# Fitting a nanobody to a Por secretion system sorting domain

The chemical problem at this site was how to cover exposed hydrophobic side chains without stranding the charged groups beside them. Valine, leucine and phenylalanine shared a surface of strands and loops with lysine, arginine and glutamate, and burying a polar group without a partner costs energy.

The target was the Por secretion system C-terminal sorting domain-containing protein from Flavobacterium terrae, possibly just one domain of it. All structures, and all verdicts on whether a substitution helped, hurt or made no difference, were computed rather than measured.

Target sequence: MDTVTFSYNTLSTSQNQIAGLKLYPNPVKEVLHIESNNTSEKSIELFNVLGKSVYKGKTINNSVNLSNVNKGVYVVKITEEEKTVTRKIVIN

Starting nanobody: EVKLVESGGGLVQPGGSLRLSCAASGSISSAVLMGWYRQTPGKQRDLVADIFISGRADYGDSVKGRFTISRDNTKNTVYLQMNSLKPEDTAVYYCYGLWLDDGEYWGQGTQVTVSS

Folding the sequences together gives this model.
């Protein structure tokens, strides 16, 4: 499974401010799909592990093109209707 | 395996302050992201603040200017200083950490109640 859910030591169910949020595939090569129960446009920002912003964009057809982002591990912040959540993705 | 233990929660009056602590059982020097989320009954966890290994911090809109996150790698502890507390800040506050080679961890939570 290309999981967009973080693992928990305490086995708590993942809690999302954005209902139904799915990011796939992970790992991603070029196009990251970002879907939720709401069809609203989503803002996406990627940060490298040092917290430097390396990509900002908005979804088009529930996706963003990351082909110009170097391979690596990134923190993704997704904003929908003023609600922001954080996920980890791998670009390879 | 890393354990995260929150402390410092409690009952405080509006306008008051609290400092939450999150003690890690292992080194946080390699934790690329540490943070705090909060949850009210029946709702999902909301980001309160997080801080990258570099020191860059981000805050939820409702707490900007009132809350400050910091990390002390020598004590393997992350802090959340909460000032000018409001009743809407009432929640269970969870510590969160992300290690690239080890994954993510959550604490068990500490209750903060802001009430007169």
């Amino acid at each position: 499974m290309d999981t967009v859910t973080f693992s928990y030591n305490t086995l708590s169910t993942s809690q999302n401010q954005i209902a139904g949020l799915k990011l796939y595939p992970n790992p991603v090569k070029e196009v990251l799909h970002i879907e939720s129960n709401n069809t609203s446009e989503k803002s996406i920002e990627l940060f490298n592990v040092l917290g430097k912003s390396v990509y900002k964009g908005k979804t088009i057809n529930n996706s963003v093109n990351l082909s110009n982002v170097n391979k690596g591990v990134y923190v993704v912040k997704i904003t929908e209707e003023e609600k922001t959540v954080t996920r980890k993705i791998v670009i390879n | 395996e890393v354990k995260l233990v929150e402390s410092g929660g409690g009952l405080v009056q509006p306008g008051g302050s609290l400092r939450l602590s999150c003690a890690a059982s292992g080194s946080i020097s390699s934790a690329v992201l540490m943070g705090w989320y909060r949850q009210t009954p029946g709702k999902q966890r909301d980001l309160v603040a997080d801080i990258f290994i570099s020191g860059r911090a981000d805050y939820g809109d409702s707490v900007k200017g009132r809350f400050t996150i910091s990390r002390d790698n020598t004590k393997n502890t992350v802090y959340l200083q909460m000032n000018s507390l409001k009743p809407e800040d009432t929640a269970v506050y969870y510590c969160y950490g992300l290690w690239l080679d080890d994954g993510e961890y959550w604490g068990q939570g500490t209750q903060v109640t802001v009430s007169s």

Numbering runs sequentially along each chain and follows no antibody scheme. Each step made one substitution in the parent, the best nanobody up to that point.

## Step 1: tryptophan in place of Ser54

Ser54, in the nanobody's CDR2, lay against target Leu50 and hydrogen-bonded to its backbone. With tryptophan, predicted binding was weaker, and the starting design remained the parent. The variant could not be placed reliably, but a bulky indole probably could not mimic a small hydroxyl so close to the target's main chain.

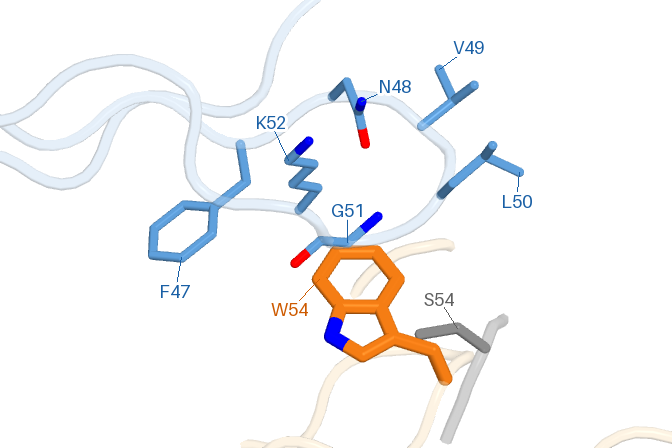
Tryptophan (orange) in place of Ser54 (gray), with target residues Phe47 through Lys52 in blue. The close-ups each come from a single predicted structure, whose polar contacts are dashed; the discussion ignores those that don't recur across predictions.

## Step 2: phenylalanine in place of Arg56

Arg56, also in CDR2, touched target Phe47 and Gly51 and hydrogen-bonded to the Gly51 backbone. The phenylalanine variant was predicted to bind worse and was dropped. Its position on the target was uncertain. A ring might have suited Phe47, but it offered neither a hydrogen-bond donor nor a positive charge.

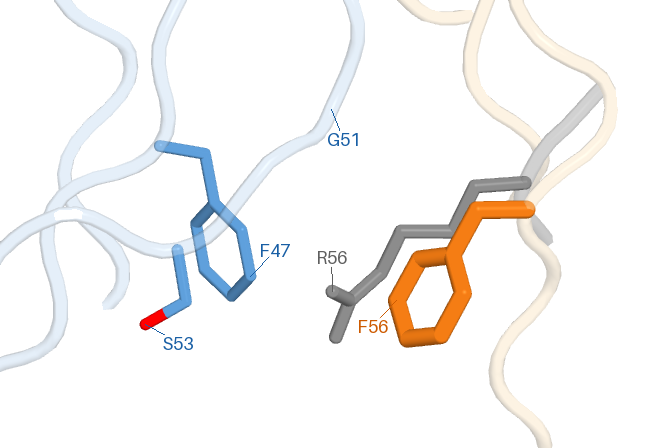
Phenylalanine in place of Arg56, near target Phe47, Gly51 and Ser53.

## Step 3: phenylalanine in place of Leu98

In CDR3, Leu98 rested against target Lys88. Phenylalanine strengthened predicted binding, and this variant became the parent.

The ring extended across target Thr86, Arg87 and Lys88. In the nanobody framework, Tyr37 gained a hydrogen bond to the backbone of target Thr84, and Leu47 met that same threonine. A broad, flat side chain probably covered the strand better and helped seat the framework.

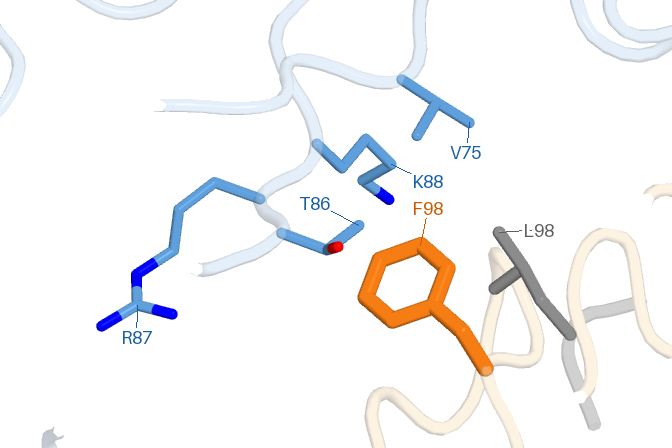
Phenylalanine in place of Leu98, with target Val75, Thr86, Arg87 and Lys88.

## Step 4: isoleucine in place of Leu100

Leu100 of CDR3 contacted target Val49, Val73 and Lys88, and its backbone hydrogen-bonded to Lys88. Isoleucine left predicted binding about the same, so the parent kept leucine. The isomer lost Val49 but held the other contacts and the hydrogen bond, which apparently sufficed.

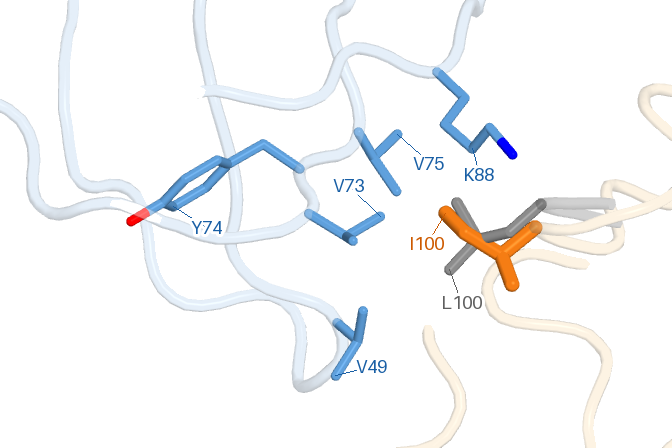
Isoleucine in place of Leu100, among target Val49, Val73, Tyr74, Val75 and Lys88.

## Step 5: threonine in place of Ile53

Ile53 in CDR2 only grazed target Val49 and Leu50. The threonine variant was predicted to bind about as well as the parent and was not adopted.

Threonine made no lasting contact. Nanobody Val32 picked up target Val75, while nanobody Phe52 lost Val75 and Lys77. Position 53 seemed too peripheral in this pose to matter much.

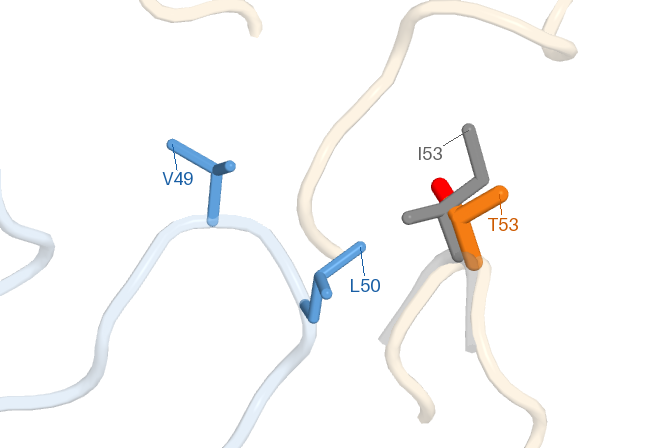
Threonine in place of Ile53, beside target Val49 and Leu50.

## Step 6: threonine in place of Phe52

Phe52 in CDR2 spanned target Phe47, Leu50, Gly51, Val75 and Lys77. Despite the much smaller side chain, predicted binding was essentially unchanged, and the parent stayed.

The nanobody shifted, leaving threonine against Phe47 and Gly51. Its Val32, Leu33 and Ile53 reached target Val75, Lys77 and Leu50, respectively. Meanwhile its Ser54 lost both the hydrogen bond and the contact with Leu50, and its Arg56 left Phe47. Gains and losses appeared to cancel.

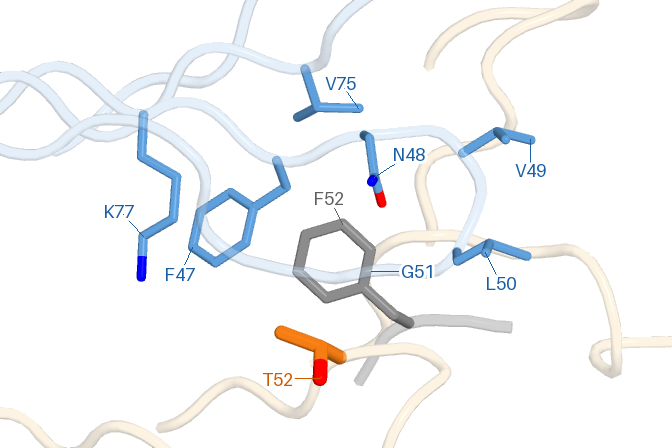
Threonine in place of Phe52, with target Phe47 through Gly51, Val75 and Lys77.

## Step 7: proline in place of Ser54

The parent's Ser54 still touched target Leu50 and bonded to its backbone. Proline weakened predicted binding and was rejected. No dependable pose emerged, but proline cannot donate a hydrogen bond and may also have strained the CDR2 turn.

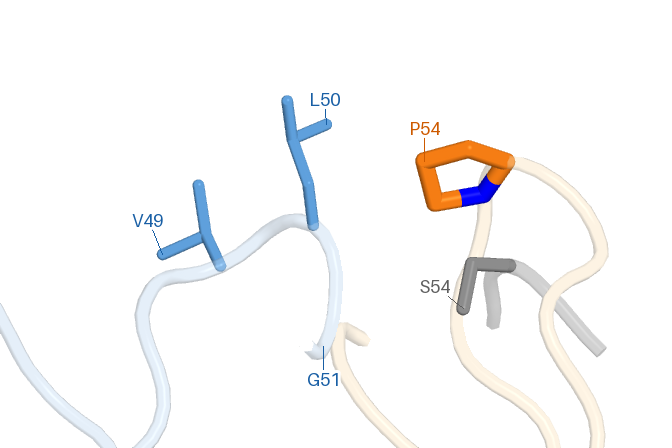
Proline in place of Ser54, next to target Val49, Leu50 and Gly51.

## Step 8: aspartate in place of Phe98

The nanobody's Phe98 covered target Thr86, Arg87 and Lys88. Predicted binding was much weaker with aspartate, so phenylalanine stayed. The complex was too uncertain to interpret, though the nearby positive charges evidently did not compensate for exchanging a large ring for a short carboxylate that is costly to bury.

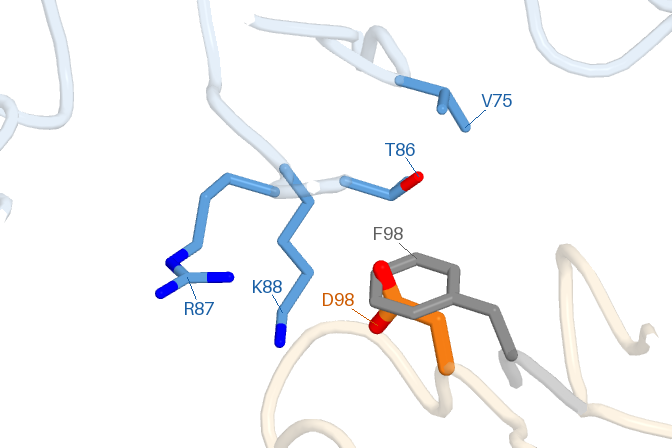
Aspartate in place of Phe98, with target Val75 and Thr86 through Lys88.

## Step 9: asparagine in place of Phe52

The ring of nanobody Phe52 lay among target Phe47, Leu50, Gly51, Val75 and Lys77. The asparagine variant was predicted to bind far worse and was discarded. It had no well-defined pose. Since threonine had been tolerated, smaller size alone was an unlikely cause. The amide was probably too polar and the wrong shape for this greasy patch.

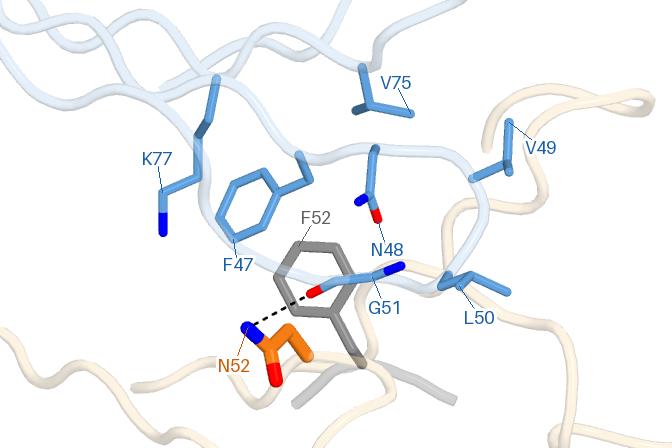
Asparagine in place of Phe52, near target Phe47, Leu50, Gly51, Val75 and Lys77.

## Step 10: serine in place of Leu100

Nanobody Leu100 touched target Val49 and Val73, as well as Lys88, its backbone's hydrogen-bond partner. Serine made predicted binding much weaker, and the parent was retained. No trustworthy arrangement was found. Serine could in principle have kept the backbone bond, so missing hydrophobic bulk was the likelier problem.

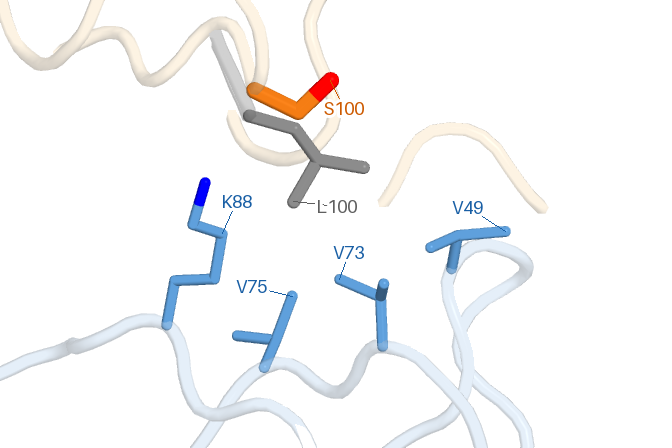
Serine in place of Leu100, overlaid on the parent's pose near target Val49, Val73, Val75 and Lys88.

## Step 11: tyrosine in place of Phe52

This substitution added a hydroxyl to the nanobody ring that met target Phe47, Leu50, Gly51, Val75 and Lys77. Predicted binding fell sharply, and tyrosine was not kept. Without a credible pose the cause remained open, but the ring's tip may have had no room or polar partner for the extra group.

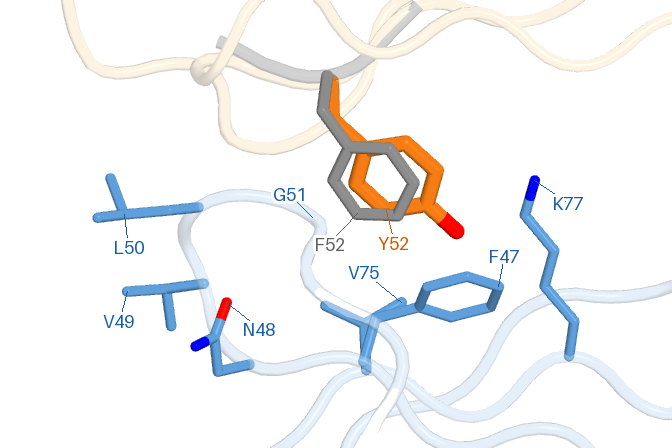
Tyrosine in place of Phe52, overlaid on the parent's pose with target Phe47 through Gly51, Val75 and Lys77.

## Step 12: glutamine in place of Phe98

Phe98 was the nanobody's cover over target Thr86 through Lys88. The glutamine variant was predicted to bind worse, leaving the parent in place. Its docking was unresolved. A flexible, neutral amide was plausibly less disruptive than aspartate while still being a poor stand-in for the ring.

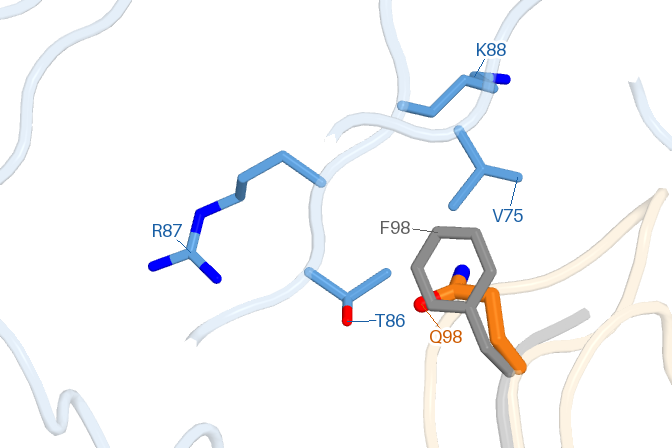
Glutamine in place of Phe98, overlaid on the parent's pose beside target Val75, Thr86, Arg87 and Lys88.

## Step 13: valine in place of Phe52

Nanobody Phe52 still reached from target Phe47, Leu50 and Gly51 to Val75 and Lys77. With valine, predicted binding was much stronger, and the variant became the new parent.

The pose shifted, with valine touching Phe47 and Gly51. As with threonine, nanobody Val32, Leu33 and Ile53 gained target Val75, Lys77 and Leu50. Nanobody Ser54 moved its backbone-directed hydrogen bond from Leu50 to Gly51, while Arg56 lost its own bond to Gly51.

A compact, beta-branched residue seemed to let its neighbors close in. Valine has a methyl where threonine has a hydroxyl, which probably suited Phe47 better.

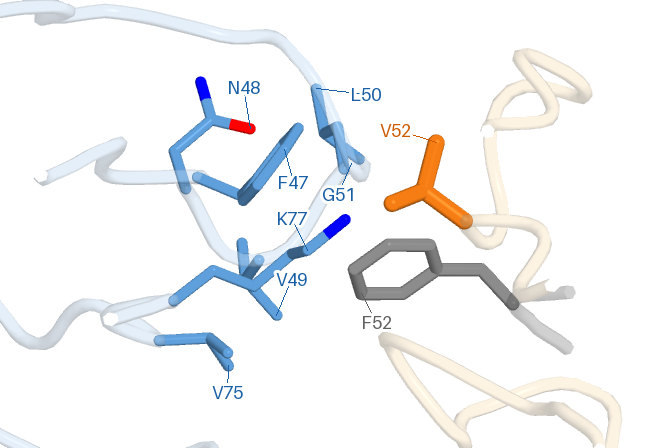
Valine in place of Phe52, with target Phe47 through Gly51, Val75 and Lys77.

## Step 14: proline in place of Ser54, with Val52 present

Nanobody Ser54 now sat against target Gly51 and hydrogen-bonded to its backbone. The proline variant was predicted to bind far worse and was set aside. The pose moved, and proline touched Gly51 without bonding to it. As in step 7, the lost donor or a constrained turn was the likely cause.

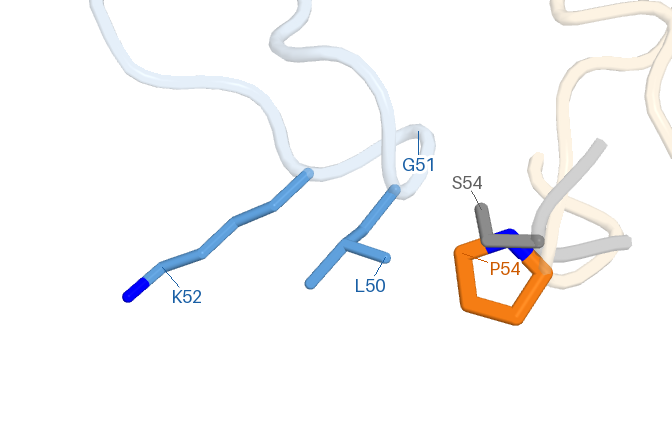
Proline in place of Ser54, beside target Leu50, Gly51 and Lys52.

## Step 15: valine in place of Leu100

In this parent, Leu100 contacted target Val49, Val73, Tyr74, Val75 and Lys88, with its backbone bonded to Lys88. Predicted binding held roughly steady with valine, and the parent did not change. Only the backbone hydrogen bond remained. The contacts did not explain why losing that packing cost so little when serine had earlier cost so much.

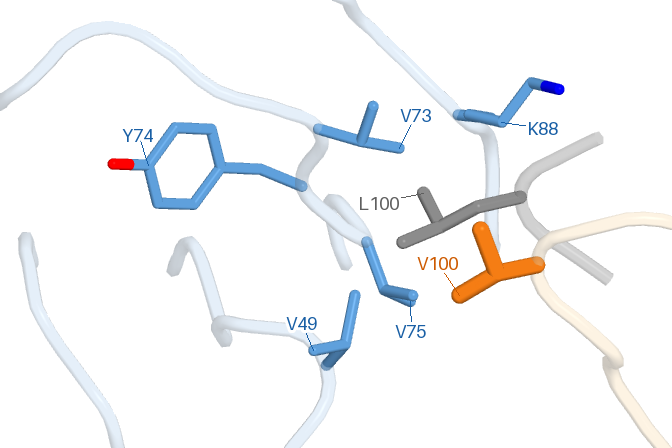
Valine in place of Leu100, near target Val49, Val73 through Val75, and Lys88.

## Step 16: leucine in place of Phe98

Nanobody Phe98 now touched target Val75 as well as Thr86, Arg87 and Lys88. Restoring the original leucine made predicted binding far weaker, so the ring stayed. The variant found no convincing pose. Together with step 3, this suggested that hydrophobicity alone was not enough here.

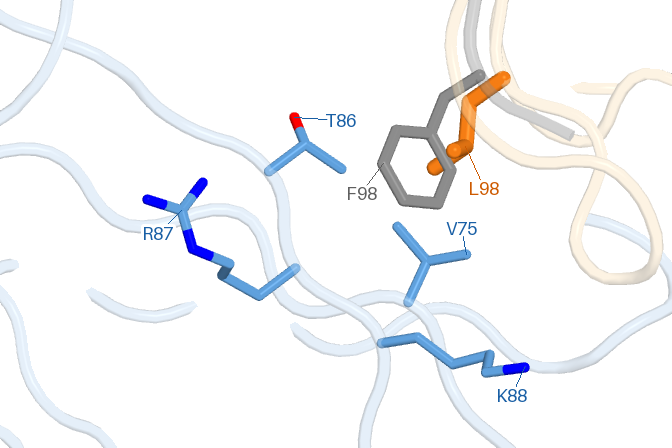
Leucine in place of Phe98, with target Val75, Thr86, Arg87 and Lys88.

## Step 17: glutamine in place of Phe98, with Val52 present

The same nanobody ring bridged target Val75 and Thr86 through Lys88. Glutamine was again predicted to bind worse and was not carried forward. In a shifted pose it kept only Val75, so lost coverage of the strand was a plausible cause. Why it suffered less than leucine was unclear.

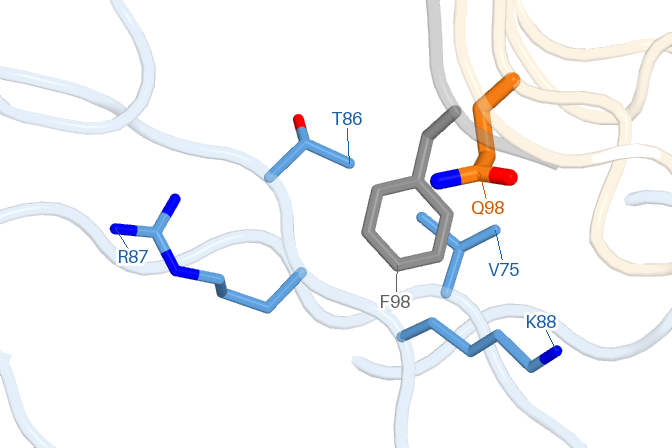
Glutamine in place of Phe98, near target Val75 and Thr86 through Lys88.

## Step 18: isoleucine in place of Leu100, with Val52 present

Nanobody Leu100 lay against target Val49, Val73, Tyr74, Val75 and Lys88, and made the backbone bond to Lys88. This time isoleucine gave stronger predicted binding, and the variant took over as parent.

It kept Val49, Val73, Lys88 and the hydrogen bond, but lost Tyr74 and Val75, so added contacts could not explain the gain. Unlike in step 4, it held on to Val49. Its shape may have fitted better in the pose that came with Val52.

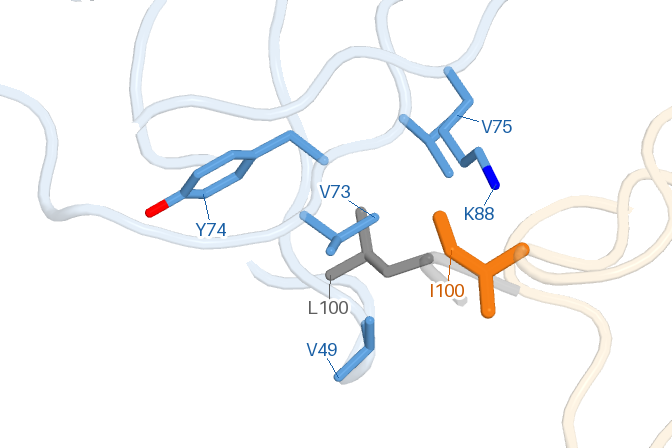
Isoleucine in place of Leu100, among target Val49, Val73, Tyr74, Val75 and Lys88.

## Step 19: lysine in place of Arg56

By now nanobody Arg56 formed a salt bridge with target Glu45 and leaned on Phe47. Lysine made no clear difference to predicted binding, and arginine was retained.

Lysine preserved the salt bridge but lost Phe47 and approached the like-charged target Lys56. Nanobody Val52 gained contact with target Gly51, and nanobody Asp58 was no longer close to the like-charged Glu45. These changes seemed to balance.

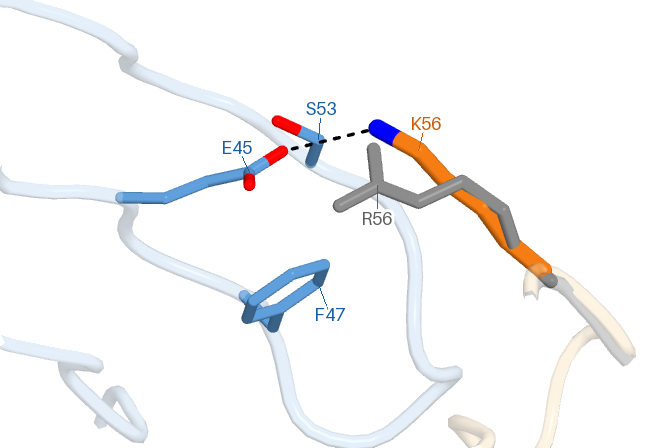
Lysine in place of Arg56, with target Glu45, Phe47 and Ser53.

## The resulting design

The best design was the one from step 18, with valine in place of Phe52, phenylalanine in place of Leu98 and isoleucine in place of Leu100. It was predicted to bind far better than the starting nanobody, although its modelled interface was only moderately confident.

Final nanobody: EVKLVESGGGLVQPGGSLRLSCAASGSISSAVLMGWYRQTPGKQRDLVADIVISGRADYGDSVKGRFTISRDNTKNTVYLQMNSLKPEDTAVYYCYGFWIDDGEYWGQGTQVTVSS

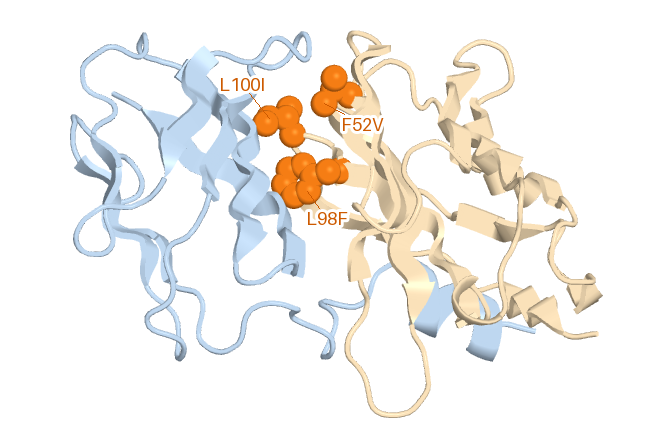
The final complex, with the target in pale blue, the nanobody in pale orange and the substituted side chains as orange spheres.

## What this target wanted from a binder

The predictions favored an interface carried by nanobody positions 52, 98 and 100. Position 52 did best with a small, branched hydrophobe against target Phe47, and position 98 with phenylalanine over Val75 and Thr86 through Lys88. Position 100 needed a branched aliphatic residue, preferably isoleucine once Val52 was present, near Val49 and Val73 and with its backbone bonded to Lys88.

Around that core, the predictions favored serine at 54, bonded to the target's loop backbone, and a positive residue at 56 facing Glu45. In the final model, nanobody Asp50 and Asp58 paired with target Lys77, and Asp46 with Lys83, though none of these was varied.

The choices that weakened predicted binding, and so were best avoided, were asparagine or tyrosine at 52, tryptophan or proline at 54, phenylalanine at 56, aspartate, glutamine or leucine at 98, and serine at 100.